# Editing a nanobody against a Bacillaceae histone deacetylase

The target is a histone deacetylase from Bacillaceae, or possibly one domain of it.

Target sequence: MSGSNLVWYASYGSNLDRNRFLCYIEGGTPTGSSKKEVGCRDKTHPLMEKEIIIPHTLYFAKNADRWNNGGVAFIGHGINNEENTLGRMYLITDEQFKDLVCQENNQISIHMDLEEVIKEQSSTFRKSWYGHIVYLGEQDQHPIFTFTSYWDLREVCYQIPSDEYLSTIIRGIKSTYKISDEDLLTYIMSKEGIKGKLSKEHIANLL

The site spans a strand from Lys50 to Ile54, the adjoining Pro55, a polar loop from Asn81 to Asn84, and a helix bearing Asp183, Thr186, Tyr187 and Ser190. The binder is a 113-residue nanobody.

Starting sequence: QVQLVESGGGLVQPGRSLRLSCAASGYIFNIYYMAWYRQAPGKQRELVASITINGNIKYADSVKGRFTISRDNGKNTVYLQMNSLKPEDTAVYYCNVFKFAYWGQGTQVTVSS

The predicted pose of the binder on its target:
């Protein structure tokens, strides 16, 4: 079986929404996005799913055509134990993880050495929006990975995400966590790209 | 899944001490952030103290010098040592992990003569 090793893929962005994430596995057009995803070679659904709190700063940046030219989510490279980024992780094959990263990079193939990522804690394989792989630890003897930008949060201008993108994240968080609307509002309002740029009332209407 | 159990609240006279504890269970990763919040009747919930797994600590100005937060990482337990208690400290005290994610049921602290 191609991709015989299992890994946890941790999402902090739109892939918090399981139905949206499954478009990366099976192919298809996610709700709220204008782009059709190719899908993985292996269409098998995740074996397990769990919440994960990510100690990296979440911020919104760039302008994504498929999300109404709004900002999209990234995490900072450094660990910050005061950051409590709400995530969801999926147990998939390392082949599926590579195919997911390829789709996020608009590439047919990439070279990605996950053992090196574990040794170095992170690695940049491509100078792109999602060209940096981060090792987050281990669960049930399977390594946990995510991906983010090759740049760090101090190196980029923050951008307002679209309502569709935010609604996807909100939906994913509500399906993953038992969290009050008040706490979720506070969480979203604190993030760079949103803080000081969108009103409390605007975000509240998306809840 | 994650459960937080607070203990140590009660009724005490001004100037006395209490020690709150909160044990977290059901989460198998390191708990990077643990905190105590409090809410007095008719007021907003406010941060009292927070501590990260690396020992970075923050206190509300109203409790600095009187309260001490600590944690036992092996037991996933956070403590709040409350000295020189004042009537203004009367509130329900809530254990929190991960800032936004998980909350205890709360324990009442009442400071009155």
């Amino acid at each position: 079986m191609s991709g015989s090793n299992l890994v946890w893929y941790a999402s902090y962005g739109s892939n918090l929404d399981r139905n949206r994430f499954l478009c990366y596995i099976e192919g298809g057009t996610p709700t709220g996005s204008s782009k059709k995803e190719v899908g993985c070679r292996d269409k098998t659904h995740p074996l397990m799913e769990k919440e994960i709190i990510i100690p990296h700063t979440l911020y919104f940046a760039k302008n994504a055509d498929r999300w109404n030219n709004g900002g999209v989510a990234f995490i900072g490279h450094g660990i910050n134990n005061e950051e409590n980024t709400l995530g969801r992780m999926y147990l998939i094959t390392d082949e599926q993880f590579k195919d997911l990263v390829c789709q996020e990079n608009n590439q047919i193939s990439i070279h990605m050495d996950l053992e090196e990522v574990i040794k170095e804690q992170s690695s940049t394989f491509r100078k792109s929006w999602y060209g940096h792989i981060v090792y987050l630890g281990e669960q049930d003897q399977h390594p946990i990975f995510t991906f983010t930008s090759y740049w760090d949060l101090r190196e980029v201008c923050y951008q307002i995400p679209s309502d569709e993108y935010l609604s996807t994240i909100i939906r994913g968080i509500k399906s993953t966590y038992k969290i009050s609307d008040e706490d979720l509002l506070t969480y979203i309002m604190s993030k760079e790209g949103i803080k000081g740029k969108l009103s409390k009332e605007h975000i509240a209407n998306l809840l | 899944q994650v459960q937080l159990v607070e203990s140590g609240g009660g009724l005490v006279q001004p100037g006395r001490s209490l020690r709150l504890s909160c044990a977290a269970s059901g989460y198998i990763f390191n708990i990077y952030y643990m905190a105590w919040y409090r809410q007095a009747p008719g007021k907003q919930r406010e941060l009292v103290a927070s501590i990260t797994i690396n020992g970075n600590i923050k206190y509300a100005d109203s409790v600095k010098g009187r309260f001490t937060i600590s944690r036992d990482n092996g037991k996933n337990t956070v403590y709040l040592q409350m000295n020189s208690l004042k009537p203004e400290d009367t509130a329900v005290y809530y254990c929190n992990v991960f800032k936004f994610a998980y909350w205890g049921q709360g324990t009442q602290v009442t400071v009155s003569s």

Both chains are numbered sequentially, without an antibody numbering scheme. All structures and outcomes here are model predictions, untested by experiment. Each variant is made from, and compared with, the current lead, initially the starting design.

## Ile28 to Asn, Tyr32 to Leu, Asn54 to Tyr, Lys99 to Asn

The binder's Ile28 rests against the target's Gln139, Tyr32 against Pro55 and Asn81, and Lys99 against Asn84, while Asn54 grazes Asn81. What happens when all four change?

Prediction: The variant is less likely to bind, by the model, and is set aside. It has no reliable placement on the target, and no single edit can be blamed.

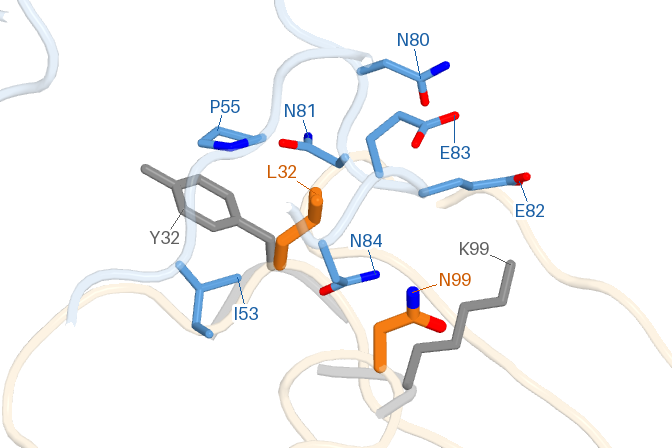
Tyr32 to Leu and Lys99 to Asn, overlaid on the current lead's pose near target Pro55, Asn81 and Asn84, with old side chains gray, new ones orange and target residues blue. These views use one predicted model apiece and draw its polar contacts as dashes; a bond that most other predictions lack is treated as absent in the text.

## Tyr33 to Leu

Tyr33, in the binder's CDR1, lies against the target's Asn84. Can leucine take its place?

Prediction: The edit is predicted to be deleterious, leaving the binding position uncertain. A branched aliphatic group may be a poor substitute for a flat ring against this polar loop.

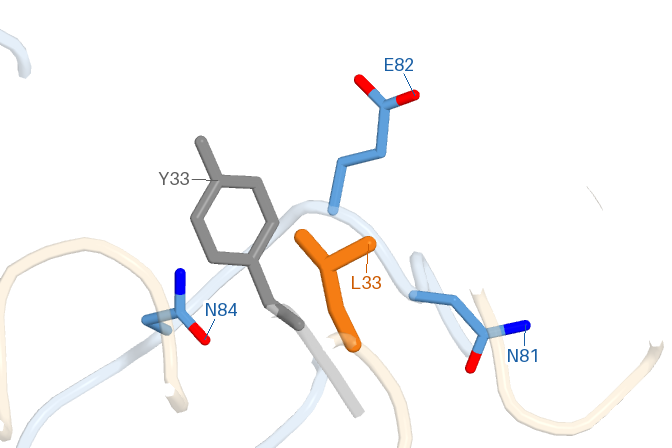
Tyr33 to Leu beside target Asn81, Glu82 and Asn84.

## Phe29 to Trp, Ile53 to Phe

The binder's Phe29 sits among the target's Ile52, Met89, Gln139 and Ile144, and its Ile53 brushes target Asn81. How do larger side chains fare?

Prediction: A weaker binder is expected, so the current lead stays. The model cannot place the variant with confidence; either ring might cause crowding.

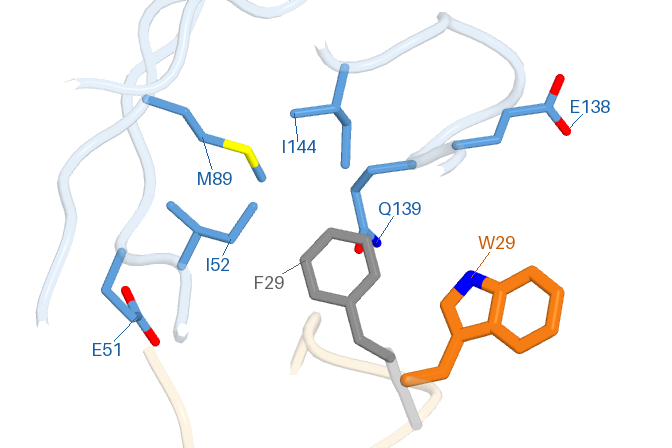
Phe29 to Trp near target Ile52, Met89, Gln139 and Ile144.

## Tyr102 to Met

Tyr102, in the binder's CDR3, hydrogen-bonds to the target's Glu51. What does methionine do here?

Prediction: By the model, binding becomes less likely, and the edit is dropped. No dependable complex emerges, perhaps because methionine has no hydroxyl to offer the carboxylate.

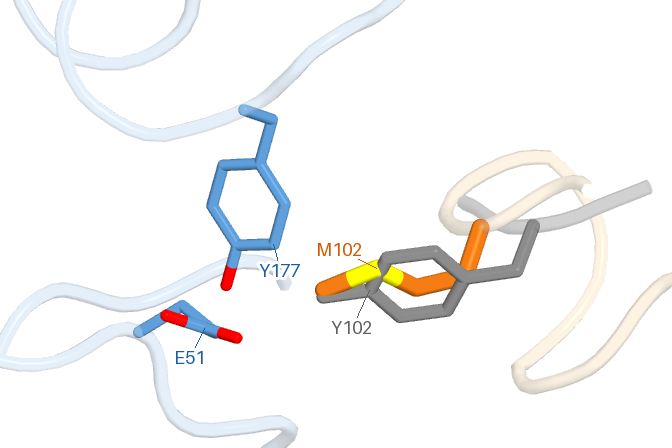
Tyr102 to Met with target Glu51 and Tyr177.

## Asn54 to Arg

The binder's Asn54, in CDR2, only skims the target's Asn81. What follows from a long, positive side chain?

Prediction: Arginine is predicted to be deleterious, and the binder's placement becomes doubtful. Its bulk or charge may be unwelcome, but the faint original contact explains little.

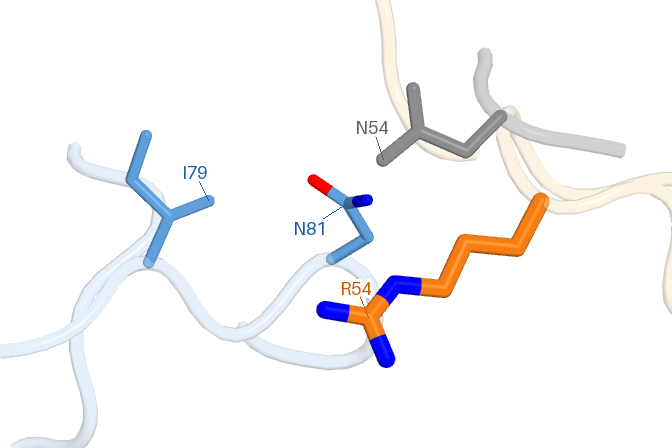
Asn54 to Arg near target Ile79 and Asn81.

## Tyr32 to Gly, Tyr102 to Lys

The binder's Tyr32 covers the target's Pro55 and Asn81, and Tyr102 bonds to Glu51. What if both rings go?

Prediction: This variant is expected to be a weaker binder and is not kept. Its orientation is unresolved. Lysine could in principle pair with glutamate, but glycine removes a packing surface and may loosen CDR1; their effects cannot be separated.

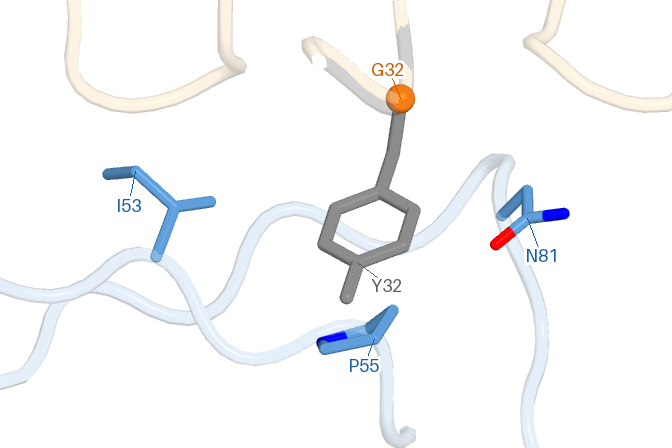
Tyr32 to Gly, overlaid on the current lead's pose, near target Ile53, Pro55 and Asn81.

## Phe29 to Asn, Thr52 to Ser, Phe98 to Leu, Lys99 to Arg

The binder's Phe29 occupies the patch around target Ile52, and its Thr52 meets Asn81 and Glu82. Phe98 touches the target's Ile53 and Asn84, and Lys99 also touches Asn84. How does this combination compare?

Prediction: The set is predicted to be deleterious and is discarded. No trustworthy arrangement is found. Three side chains shrink, so lost packing is a possible cause.

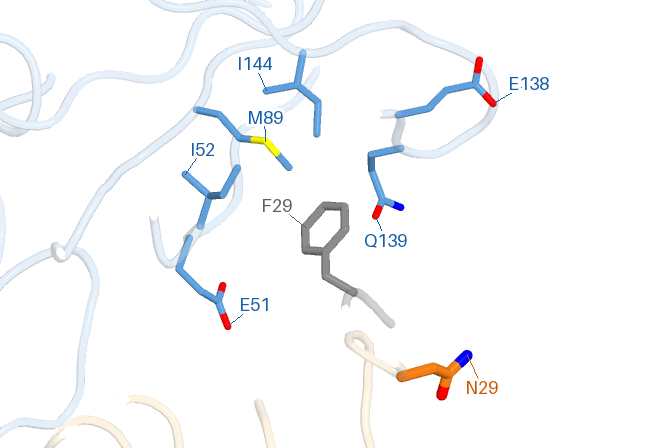
Phe29 to Asn, overlaid on the current lead's pose, near target Ile52, Met89, Gln139 and Ile144.

## Asn54 to Asp

The binder's Asn54 makes only glancing contact with the target's Asn81. What does a negative charge of similar size do?

Prediction: The variant is expected to be a much stronger binder and becomes the current lead. Asp54 still just grazes Asn81, but the binder's Tyr32 now contacts the target's Ile53 and hydrogen-bonds to the backbone of Ile54 and Glu83. The benefit seems indirect: a short acidic side chain may settle the binding loops in a way arginine does not.

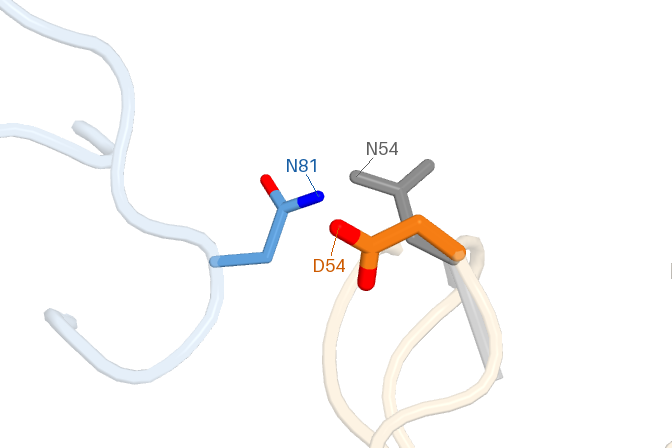
Asn54 to Asp beside target Asn81.

## Tyr32 to Phe, Asn56 to Thr, Lys58 to Asn, Phe100 to Tyr

The binder's Tyr32 has those backbone bonds and lies against target Ile53, Pro55 and Asn81. Asn56 brushes the target's Glu82, Lys58 forms a salt bridge with it, and Phe100 rests on Asp183, Thr186 and Tyr187. What comes of changing all four?

Prediction: Together the edits are predicted to be beneficial, and all are carried forward. Phe32 keeps the packing without the hydrogen bonds, Thr56 remains marginal, and Asn58 hydrogen-bonds to Glu82. Tyr100 trades Asp183 for Asn84, which the binder's Phe98 stops touching. No edit can be credited alone, but the salt bridge and the hydroxyl at position 32 appear dispensable here.

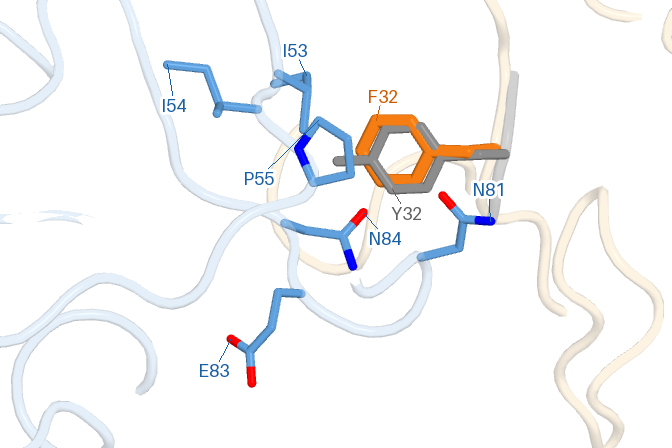
Tyr32 to Phe among target Ile53, Ile54, Pro55, Asn81 and Glu83.

## Ala101 to His, Tyr102 to Trp

The binder's Ala101 sits against the target's Tyr177, while Tyr102 contacts and hydrogen-bonds to Glu51. How does CDR3 respond to bigger residues?

Prediction: The model makes binding far less likely, and neither edit is kept. The complex is poorly defined. Histidine may crowd Tyr177, and tryptophan, like methionine and lysine, lacks tyrosine's hydroxyl.

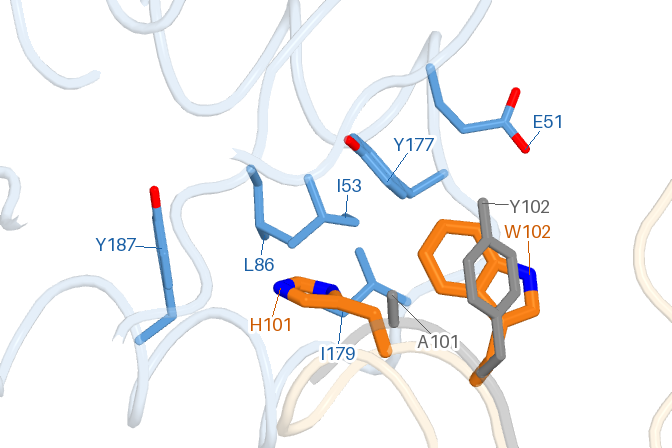
Ala101 to His and Tyr102 to Trp, overlaid on the current lead's pose, near target Glu51 and Tyr177.

## Tyr27 to Phe, Phe29 to Gln

In the current lead, the binder's Tyr27 only skims target residues Glu51 to Ile53, and Phe29 now rests on Ile52 alone. What does this pair of CDR1 edits do?

Prediction: A stronger binder is expected, and this becomes the current lead. Phe27 makes no lasting contact, while Gln29 lies against the target's Ile53 and hydrogen-bonds to its backbone. The binder's Ile28 gains contact with Lys50, and Trp103 with Asp183. An amide suits an exposed strand edge, which may explain the gain, though the edits come together.

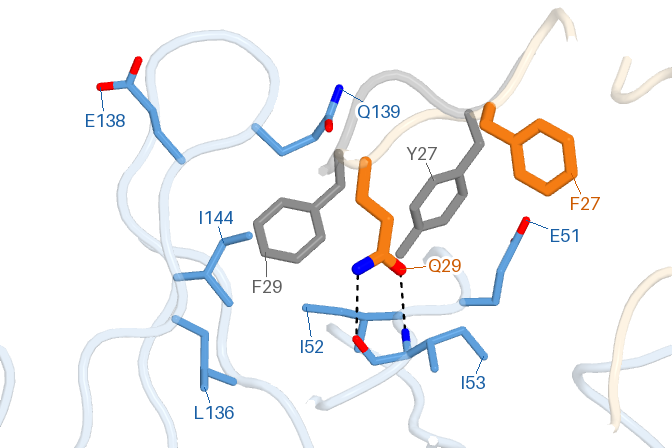
Tyr27 to Phe and Phe29 to Gln near target Glu51, Ile52, Ile53 and Gln139.

## Gln29 to Asn

The binder's Gln29 touches the target's Ile53 and bonds to its backbone. What if the amide sits one carbon closer to the binder?

Prediction: Shortening it is predicted to be deleterious, so Gln29 stays. Asn29 loses the bond and merely grazes Ile52 and Gln139, suggesting that reach matters as well as polarity.

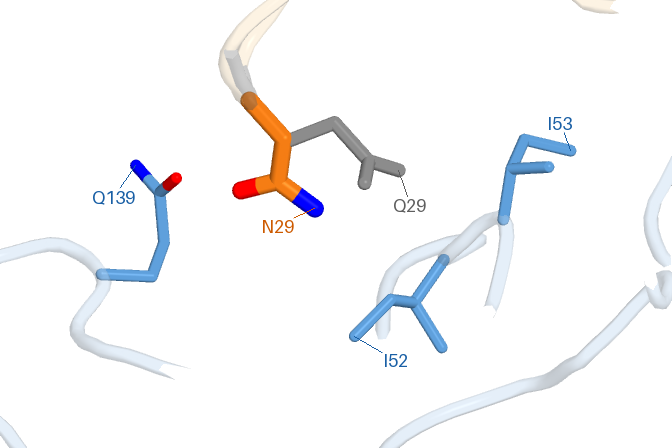
Gln29 to Asn with target Ile52, Ile53 and Gln139.

## Lys99 to Thr, Tyr100 to Phe

Both binder residues touch the target's Asn84. Tyr100 also lies on Thr186 and Tyr187 and, in the current lead, hydrogen-bonds to Ser190. What is the effect of replacing them?

Prediction: The variant is expected to be a far weaker binder and is rejected. Thr99 adds a hydrogen bond to Asn84, but Phe100 loses Asn84 and Ser190. The binder's Thr56, Ala101 and Trp103 also lose packing against Glu82, Tyr177 and Asp183, respectively. The missing hydroxyl may contribute, although Thr99 could share the blame.

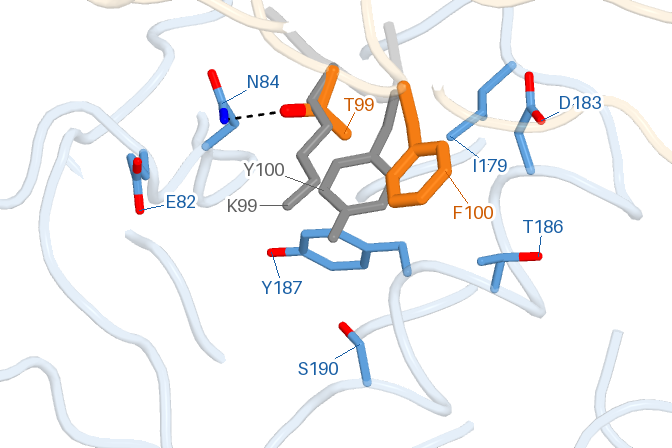
Lys99 to Thr and Tyr100 to Phe near target Asn84, Thr186, Tyr187 and Ser190.

## Tyr33 to Thr

The binder's Tyr33 now lies against both Glu82 and Asn84 of the target. Can a small polar residue serve?

Prediction: Threonine is predicted to be strongly deleterious and is not adopted. It makes no stable contact, and the binder's Ile28 loses Lys50, Gln29 its backbone bond, and Phe32 its contact with target Ile53. Given leucine's result too, the tyrosine probably helps seat CDR1 as a whole.

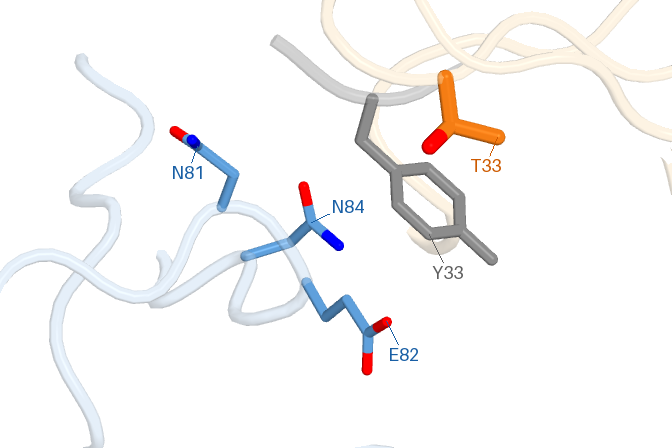
Tyr33 to Thr beside target Asn81, Glu82 and Asn84.

## Phe32 to Leu, Thr52 to Tyr, Ile53 to Val, Phe98 to Ile

The binder's Phe32 spans the target's Ile53, Pro55, Asn81 and Asn84, and Phe98 also touches that Ile53. In CDR2, Thr52 meets target Asn81 and Glu82, and the binder's own Ile53 brushes Asn81. How does this reshaping fare?

Prediction: Binding is much less likely, by the model, and the current lead stands. No convincing docking remains. Removing both rings from target Ile53 may be costly, as may enlarging position 52.

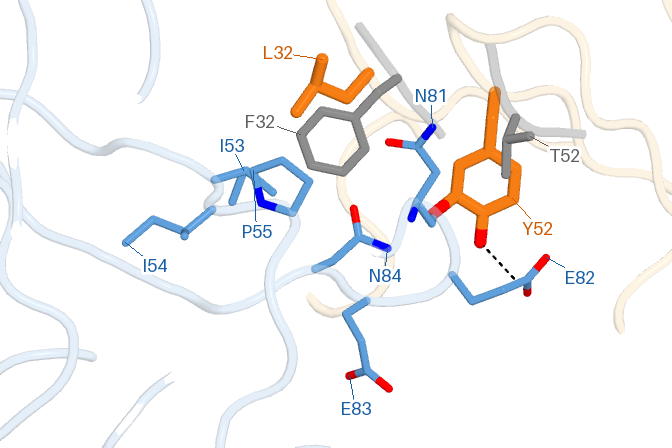
Phe32 to Leu and Thr52 to Tyr, overlaid near target Ile53, Pro55, Asn81 and Glu82.

## What this target wants from a binder

The best design overall carries Phe27, Gln29, Phe32, Asp54, Thr56, Asn58 and Tyr100. It is predicted to be a far stronger binder than the start, with a confidently modelled interface.

Final sequence: QVQLVESGGGLVQPGRSLRLSCAASGFIQNIFYMAWYRQAPGKQRELVASITIDGTINYADSVKGRFTISRDNGKNTVYLQMNSLKPEDTAVYYCNVFKYAYWGQGTQVTVSS

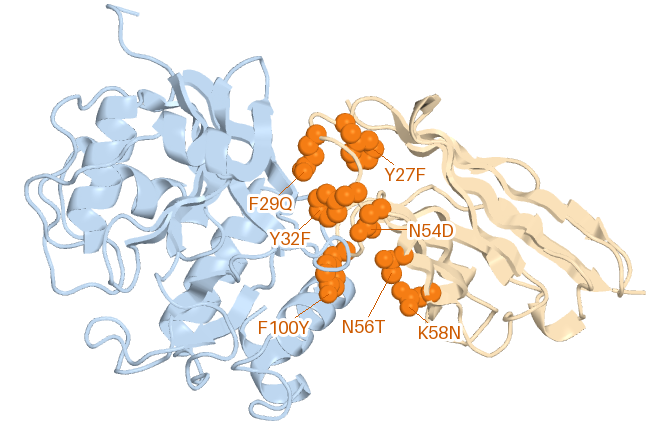
The final complex, with the target pale blue, the binder pale orange and side chains that differ from the start as orange spheres.

Along the target's strand, the predictions favor glutamine at binder position 29 to reach the Ile53 backbone, aromatic rings at 32 and 98 over Ile53, and Tyr102 bonded to Glu51. At the polar loop, they favor Tyr33 against Glu82 and Asn84, and Asp54 despite its minimal contact; neutral Asn58 suffices for Glu82. At the helix, the favored design has Tyr100 reaching Ser190, with framework Trp103 hydrogen-bonded and Arg45 salt-bridged to Asp183.

The predictions disfavor shortening Gln29, putting leucine or threonine at 33, arginine at 54, or methionine at 102. Variants that strip the rings from 32 or 98, or enlarge 101, also fare worse, though only in combination with other edits.